# Designing a minibinder for a Macrococcus nuclear transport factor 2 family protein

The target is a nuclear transport factor 2 family protein from Macrococcus.

Target sequence: MAYINFIMGWKNQDLQVLKEICDPGLKVFFVDSDNQQIEYDYHQFINLLDIRFQNVQDWQFDIINRYNRYDEELILSNVTRENSQQELIEPLAFCIFTFKKSKEPKLIRMYMETKLNQQKY

Starting binder: MEEEESEEELRRILDLFLEKTIPDILQSPDLSLSAFETFIESAFDIIDFLKEESEELGEEFFEKLESEVEERVKNNPEFKEIFEKVKERYQ

Predicted starting complex, target first:
């Protein structure tokens, strides 16, 4: 299943697995708590992950829900990372991963935001 | 993977988007057409998800999204065309 392989690839910081699961037409929309917005295409997203994976980190995916459409699967997840002492070192991110279910399931869209952190204040 | 808390979590997601995310993104002067399309696609993903759990919540989000988008697109036919294109895919 594409989403399990994607999450494991991310948690293992295995860029090759992620390169294979991400569709070449992938669009990632990211917005932070300061309303800095950016869209990444496939190559920009892989490069971002390559940079992030320079340090070993403990990534956690807390699946909120899964929704299946005819040929797509949506995964709603909170994502955090922790240092070696299991302390959170990144703001909570809310993510939607959209996978196209085909012979080779691919991630085709990703939404990510950290605005939930503002609501705690 | 029980959905016992789904209604409360769906309301939290809805409130986040309605009160912060949609207004902030749609008011951004730097929002490109491609980023707008990707955002609107993600918003409709959420609408479908909400409707699966609660038709009322999905419709509430859709109505608010459409209202907020109307202000952004009223003077920009390219943004309007993208919104209508995505909306048709999510009928």
């Amino acid at each position: 299943m594409a989403y399990i392989n994607f999450i494991m690839g991310w948690k293992n910081q295995d860029l090759q697995v992620l390169k294979e699961i991400c569709d070449p037409g992938l669009k990632v929309f990211f917005v932070d708590s300061d309303n800095q917005q950016i869209e990444y295409d496939y190559h920009q997203f892989i490069n971002l992950l390559d940079i992030r994976f320079q340090n070993v980190q403990d990534w956690q995916f807390d699946i909120i829900n899964r929704y299946n459409r005819y040929d797509e699967e949506l995964i709603l997840s909170n994502v955090t990372r922790e240092n070696s002492q299991q302390e959170l070192i990144e703001p909570l991110a809310f993510c939607i991963f959209t996978f196209k279910k085909s012979k080779e399931p691919k991630l085709i869209r990703m939404y990510m935001e950290t605005k939930l952190n503002q609501q705690k204040y | 993977m029980e959905e016992e808390e789904s209604e409360e979590e769906l309301r939290r997601i809805l409130d986040l988007f309605l009160e912060k995310t949609i207004p902030d993104i749609l008011q951004s002067p730097d929002l490109s057409l491609s980023a707008f399309e990707t955002f609107i696609e993600s918003a409709f993903d959420i609408i479908d998800f909400l409707k699966e759990e609660s038709e009322e919540l999905g419709e509430e989000f859709f109505e608010k999204l459409e209202s907020e988008v109307e202000e952004r697109v009223k003077n920009n036919p390219e943004f309007k065309e993208i919104f209508e294109k995505v909306k048709e895919r999510y009928q």

Every structure and outcome here is a computer prediction, and none comes from an experiment.

## The far end of helix 2

We begin with E53I, in the binder's second helix, and the change is predicted to be harmless, though no help. Neither glutamate nor isoleucine keeps a steady contact with the target here. Elsewhere, the binder's Ser28 loses its hydrogen bond to the target's Gln37, at no apparent cost. The starting design remains the running best.

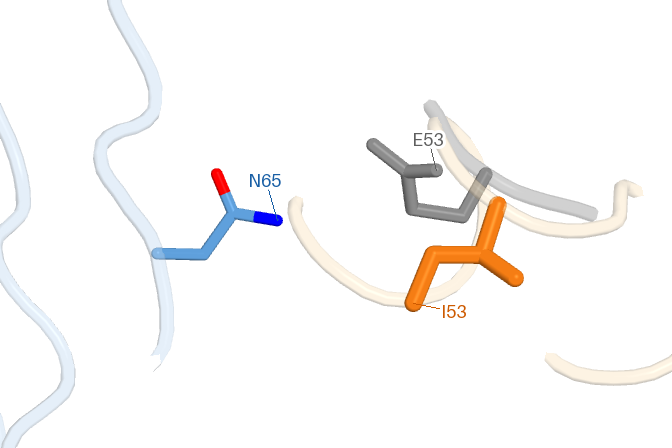
E53I near the target's Asn65, with the old side chain in gray, the new one in orange and target residues in blue. Throughout, dashed lines are the polar contacts of just the one model drawn; only those that persist from model to model count as bonds in the text.

Now take D45Q, on the same helix. This variant is expected to be a far weaker binder, and it has no reliable placement on the target. The binder's Asp45 forms salt bridges with the target's Arg69 and Arg109, hydrogen bonds to Thr98 and rests against Leu74, despite the like charge of Glu72 nearby. Glutamine can still hydrogen bond, but it is longer and neutral. We can infer that this site needs a negative charge, a short side chain, or both. We keep the aspartate.

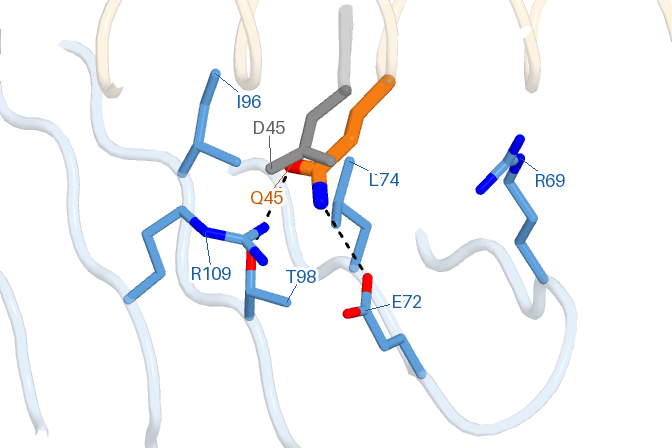
D45Q among the target's Arg69, Glu72, Leu74, Thr98 and Arg109.

## Helices 1 and 2 against the target's strands

Next come I13Y, I25Y and F49I together, and the variant is predicted to bind much more weakly. In the running best, the binder's Ile13 leans on the target's Phe94, Ile25 on Phe29, Val31 and Gln37, and Phe49 on Asn65, Tyr67 and Leu76. The variant finds no convincing position. Bulky tyrosines may crowd the helix 1 contacts, but we cannot single out any one change, and we keep none.

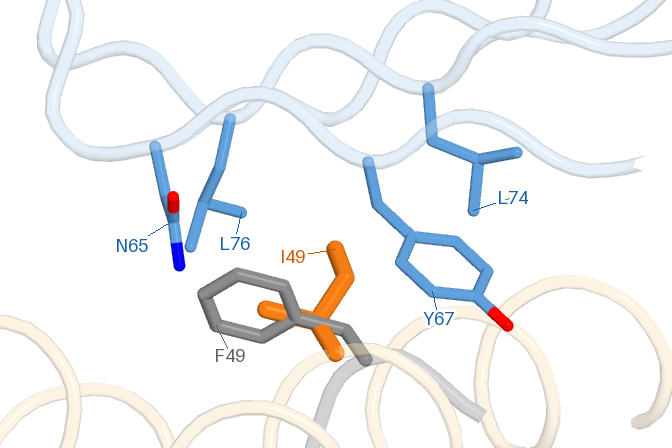
F49I beside the target's Asn65, Tyr67, Leu74 and Leu76.

With L31I, E41R and S42F, we get a variant expected to be a weaker binder. In the binder's loop, Ile31 now settles against the target's Gln37. Where Ser42 meets only the target's Tyr111, Phe42 also reaches Ile96, Arg109 and Met110. But Arg41 replaces a salt bridge to the target's Arg109 with a positive charge beside it. That repulsion, or crowding by the new ring, may outweigh the added contacts, which include a salt bridge from the binder's Arg89 to the target's Glu72. The running best stands.

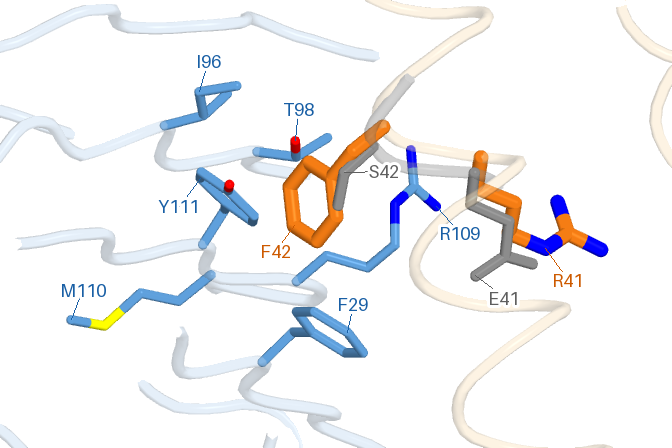
S42F and E41R next to the target's Ile96, Arg109, Met110 and Tyr111.

The combination of L16F, I25R and S42R is predicted to be very harmful. The binder's Leu16 originally touches the target's Leu116, Ile25 sits on the patch around Phe29, and little Ser42 lies against Tyr111. Long, charged arginines plausibly fit poorly on those aromatic surfaces, although the variant's placement is too uncertain to check. We set it aside.

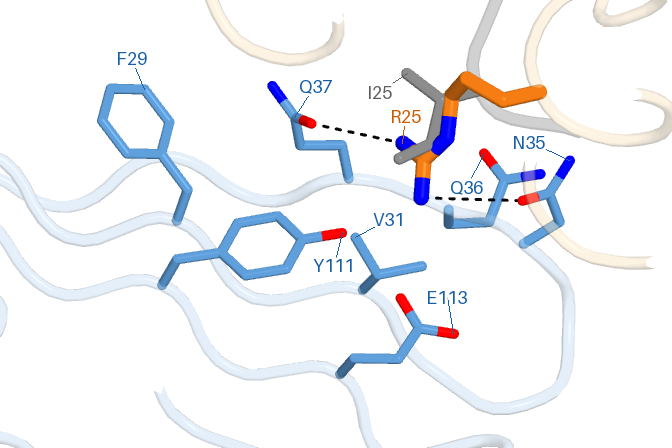
I25R near the target's Phe29, Val31, Gln37 and Tyr111.

What about S34P, F49A and E53L? This variant is predicted to bind far more weakly, with no trustworthy arrangement of the two proteins. Proline lacks the hydroxyl of the binder's Ser34, which hydrogen bonds to the target's Glu39. Alanine removes most of the side chain covering the target's Asn65, Tyr67 and Leu76. Either loss seems a likelier cause than the change at binder position 53, which has no steady contact to lose. Nothing carries forward.

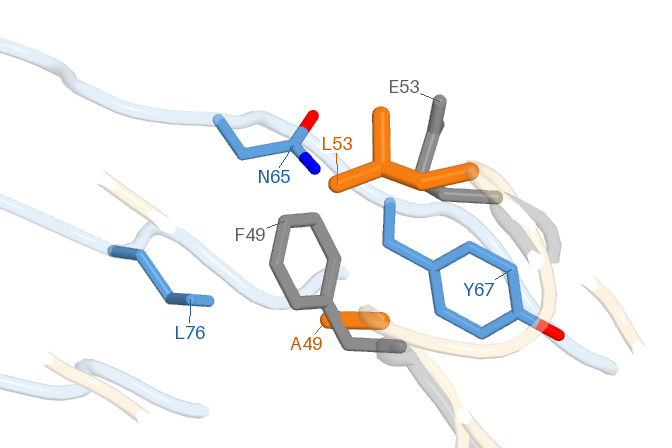
F49A and E53L by the target's Asn65, Tyr67 and Leu76.

For F17I, T38E and E41D, we again expect a much weaker binder. The binder's Phe17 normally lies against the target's Tyr111. Its Thr38 touches the target's Lys27 and Arg109 and hydrogen bonds to Glu39, while its Glu41 pairs with Arg109. A glutamate at 38 could repel that target glutamate, and the other changes shrink side chains already in contact. These are guesses, since the complex is no longer well defined, and we drop all three.

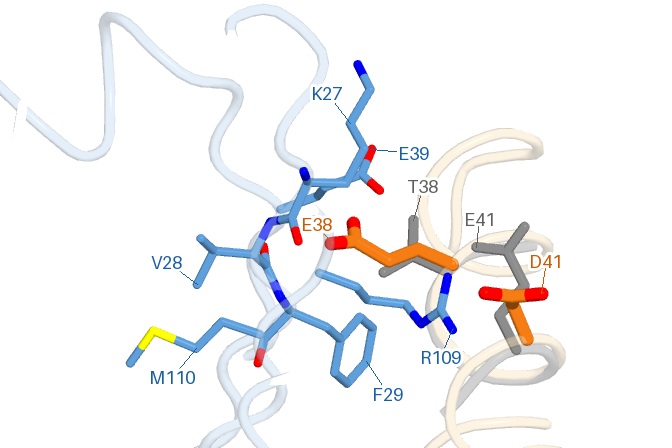
T38E and E41D, overlaid on the running best's pose, near the target's Lys27, Phe29, Glu39 and Arg109.

Then we have D45E, F49Y and E52K, which together are predicted to do great harm. Glu45 keeps the charge that pairs with the target's Arg69 and Arg109, but carries it farther out. Tyr49 adds a hydroxyl near the target's Leu76, and Lys52 reverses the charge of a residue resting on the target's Tyr67. No dependable binding position emerges. This fits the idea that length matters at 45, though the accompanying changes prevent a clean test. We still have the starting design.

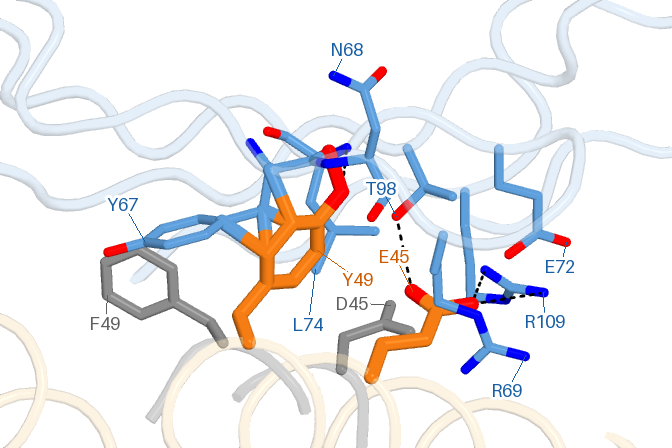
D45E and F49Y with the target's Tyr67, Arg69, Leu74, Thr98 and Arg109.

## Along the face of helix 2

A35E, near the start of the binder's helix 2, is predicted to bind more tightly. Alanine touches only the target's Phe29. Glutamate keeps that contact, extends along Glu39 and hydrogen bonds to Gln37, and the binder's Leu31 also settles against Gln37. The longer reach and polar tip seem to repay some losses on helix 1, including the salt bridge from the binder's Asp24 to the target's Lys115. This variant becomes the running best.

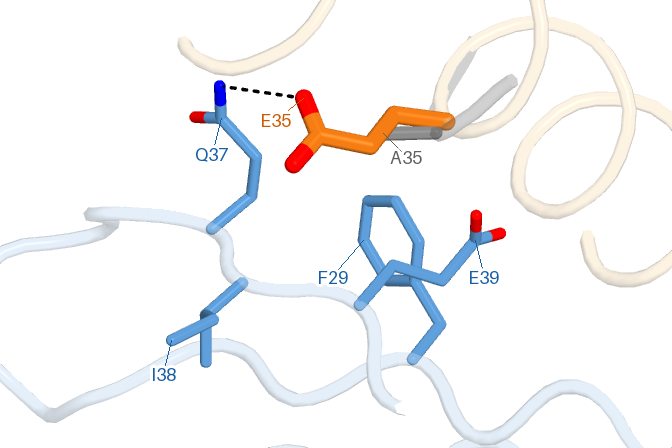
A35E beside the target's Phe29, Gln37 and Glu39.

On that background, E41L, F49I and V86I give what is expected to be a stronger binder. Leu41 gives up the salt bridge to the target's Arg109 but still lies against it. Ile49 keeps the target's Asn65 and Leu76 and adds Leu74, so a branched aliphatic side chain seems to suit these leucines. Binder position 86, in helix 4, has no steady contact before or after.

Elsewhere, the binder's Glu9 meets the target's Ile64, Ile25 regains Phe29, and Glu53 hydrogen bonds to Asn65. All three changes carry forward and share the credit. Notice that F49I also appeared alongside the two tyrosines, which now look the likelier source of that variant's trouble.

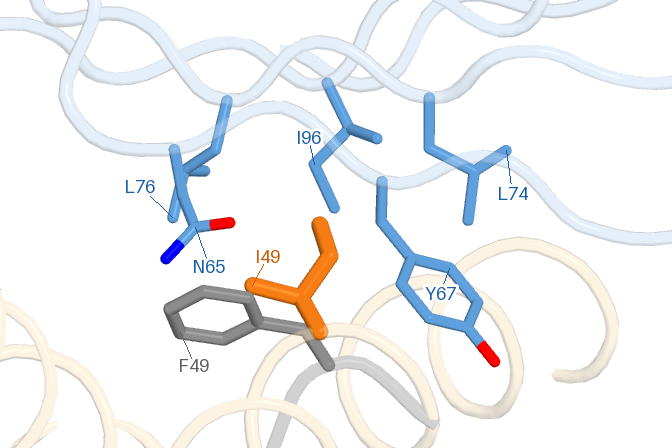
F49I among the target's Asn65, Tyr67, Leu74, Leu76 and Ile96.

D48T is predicted to be harmless, leaving binding about where it is. The binder's Asp48 touches the target's Tyr67 and forms a salt bridge with Arg69. Threonine instead hydrogen bonds to Arg69 and touches Leu74, while the neighboring Ile49 trades the target's Asn65 for Tyr67 and Ile96. This salt bridge seems replaceable, but with no gain, Asp48 stays.

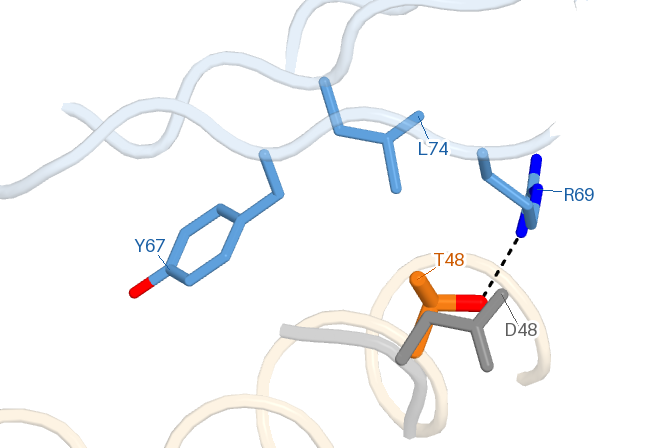
D48T next to the target's Tyr67, Arg69 and Leu74.

One helical turn along, E52S is expected to bind about as tightly as the running best. Serine touches the target's Tyr67 just as glutamate does, which suggests that this contact needs neither length nor charge. We keep Glu52.

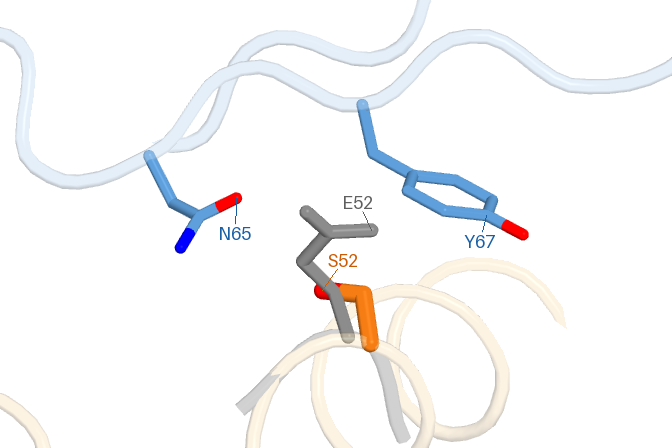
E52S beside the target's Asn65 and Tyr67.

Back at binder position 35, E35T is predicted to bind much more weakly. Threonine still touches the target's Phe29 and makes side-chain and backbone hydrogen bonds to Glu39, but it loses the bond to Gln37. The binder's Ile25, Leu31 and Thr38 also lose contact with the target's Val31, Gln37 and Arg109, respectively. Alanine has no bond to Gln37 either, so that loss alone is a poor explanation. Perhaps threonine's branching near the backbone shifts how this region sits. Glu35 stays.

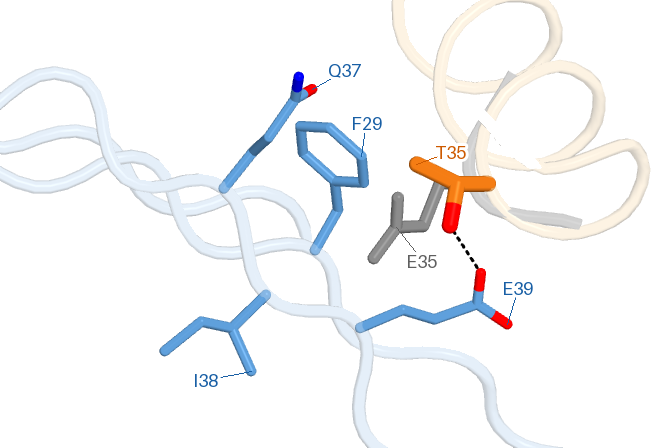
E35T near the target's Phe29, Gln37 and Glu39.

## Helix 1, the loop and nearby helix 2

Taken together, L16E, F17N and L31V are predicted to be harmless, with no real gain. The binder's Glu16 loses leucine's contact with the target's Leu116. Asn17 keeps the target's Phe94 and swaps Tyr111 for Lys115, and Val31 only grazes the target's Gln37. Meanwhile, the binder's Leu18 reaches Phe94 and its Thr21 reaches the target's Val31. Neighbors may be making up for the lost hydrophobic contacts. The running best is unchanged.

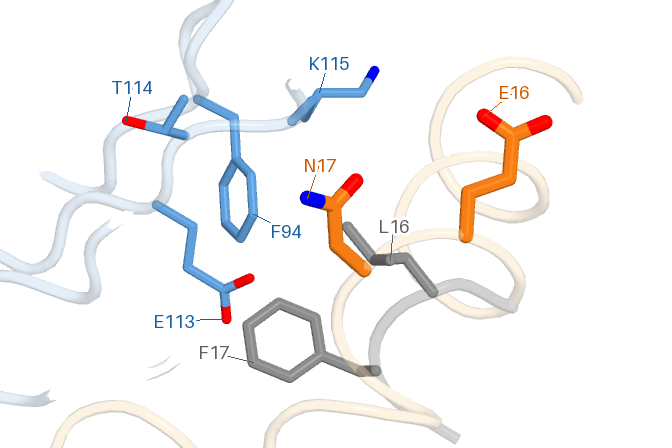
F17N and L16E near the target's Phe94, Glu113 and Lys115, with the earlier binder overlaid on the variant's pose.

Now consider F39G, D45L and I49L, a variant expected to be a far weaker binder. Glycine removes the ring that sits against the target's Phe29 and Tyr111, and it may destabilize the binder's helix. Leu45 cannot form salt bridges with the target's arginines, while I49L is a milder reshaping beside Leu74 and Leu76. The variant has no credible placement. Given D45Q, losing the aspartate could be enough to explain this, and we keep none of it.

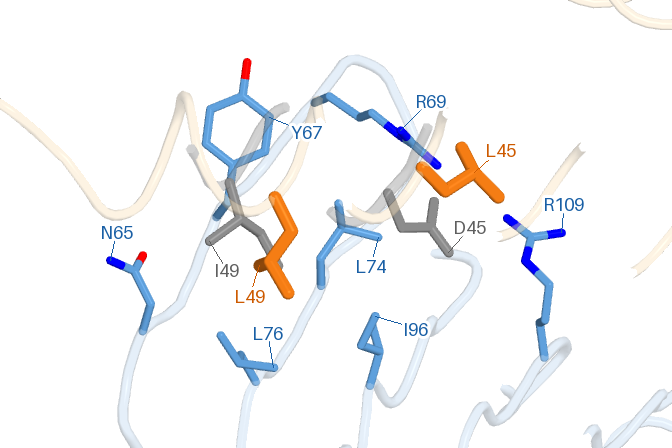
D45L and I49L, overlaid on the running best's pose, near the target's Arg69, Leu74, Leu76 and Arg109.

The set F17E, L31Y and E35P is predicted to be severely harmful. It puts a charge where the binder's Phe17 meets the target's Phe94 and Tyr111, and a larger ring where Leu31 meets Gln37. Proline removes the glutamate's reach toward the target's Gln37 and Glu39 and constrains the backbone. With the binder's position so uncertain, we cannot divide the blame, and we discard the set.

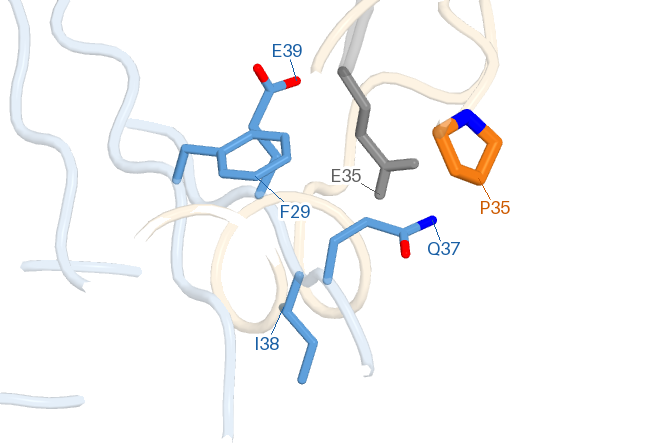
E35P, overlaid on the running best's pose, by the target's Phe29, Gln37 and Glu39.

With S6K, L16H and I25V, all on helix 1, the binder is predicted to bind more tightly. Ser6 scarcely reaches the target's Ile64 and Asn65, whereas the longer lysine lies against both. His16 exchanges contact with the target's Leu116 for a hydrogen bond to Glu113. Val25 keeps the target's Phe29 but lets go of Val31.

The hydrogen bonds from the binder's Glu35 to Gln37 and from its Glu53 to Asn65 disappear, so neither seems essential. The new contacts at 6 and 16 plausibly explain the gain, although neither is tested alone. This is our new running best.

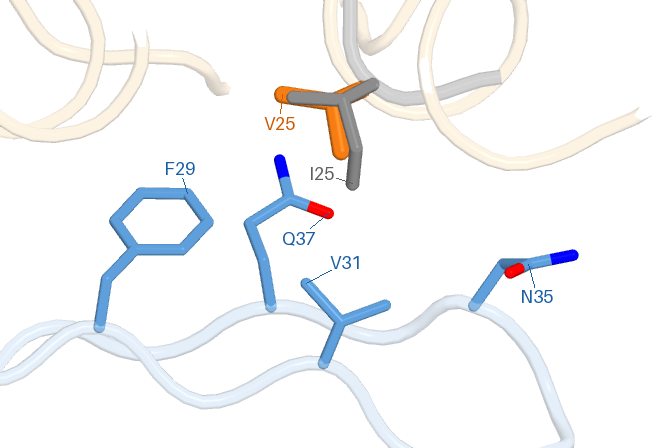
I25V beside the target's Phe29, Val31, Asn35 and Gln37.

D24L is predicted to be harmless, and no more than that. The binder's Asp24 both touches and hydrogen bonds to the target's Asn35, while leucine keeps only the touch. That bond appears to add little, or the larger nonpolar surface makes up for it. We keep Asp24.

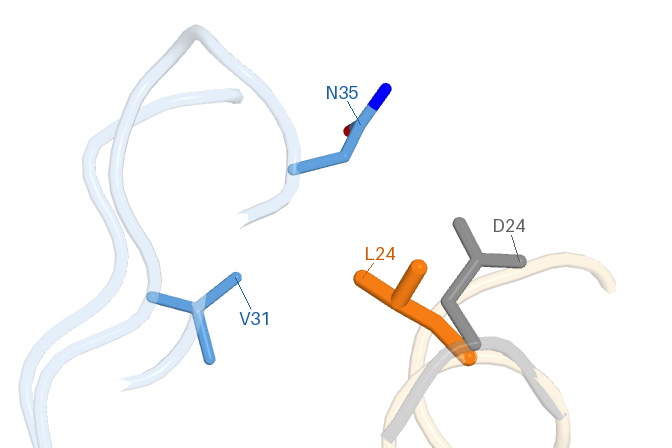
D24L next to the target's Val31 and Asn35.

## The whole interface

The best design overall carries S6K, L16H, I25V, A35E, E41L, F49I and V86I. It is predicted to bind much more tightly than the starting design, and its interface is modelled with confidence.

Final binder: MEEEEKEEELRRILDHFLEKTIPDVLQSPDLSLSEFETFILSAFDIIDILKEESEELGEEFFEKLESEVEERVKNNPEFKEIFEKIKERYQ

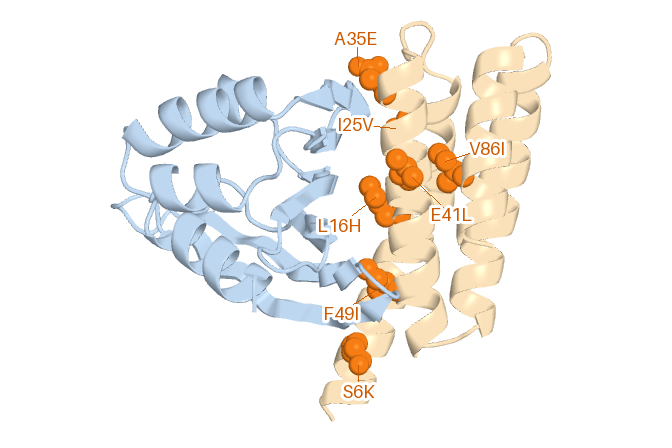
The final complex, with the target in pale blue, the binder in pale orange and the side chains that differ from the start as orange spheres.

So what does this target want? Most clearly, the predictions favor aspartate at binder position 45, paired with the target's Arg69 and Arg109. Every variant that replaces it is predicted to bind far more weakly.

Around it, the favored designs lay hydrophobic side chains across the target's strands. The binder's Ile13 meets Leu76 and Phe94, Val25 meets Phe29, Phe39 meets Phe29 and Tyr111, Ile46 meets Ile96, and Ile49 meets Leu74 and Leu76. Position 42 stays small against the target's Tyr111, and leucine serves at 41 beside Arg109. Most of this evidence comes from combined changes or from contacts alone.

Toward the edges, the predictions favor glutamate at binder position 35, with Ser34 and Thr38 hydrogen bonding to the target's Glu39. They also favor, as part of a set, Lys6 reaching the target's Ile64 and His16 bonding to Glu113. Binder positions 24, 48, 52 and 53 each tolerate a quite different side chain.

The predictions argue against replacing Asp45 or putting threonine at 35. Less directly, they discourage bulky side chains at 13, 25 and 42, a positive charge at 41, and stripping 39 or 49 down to a tiny residue.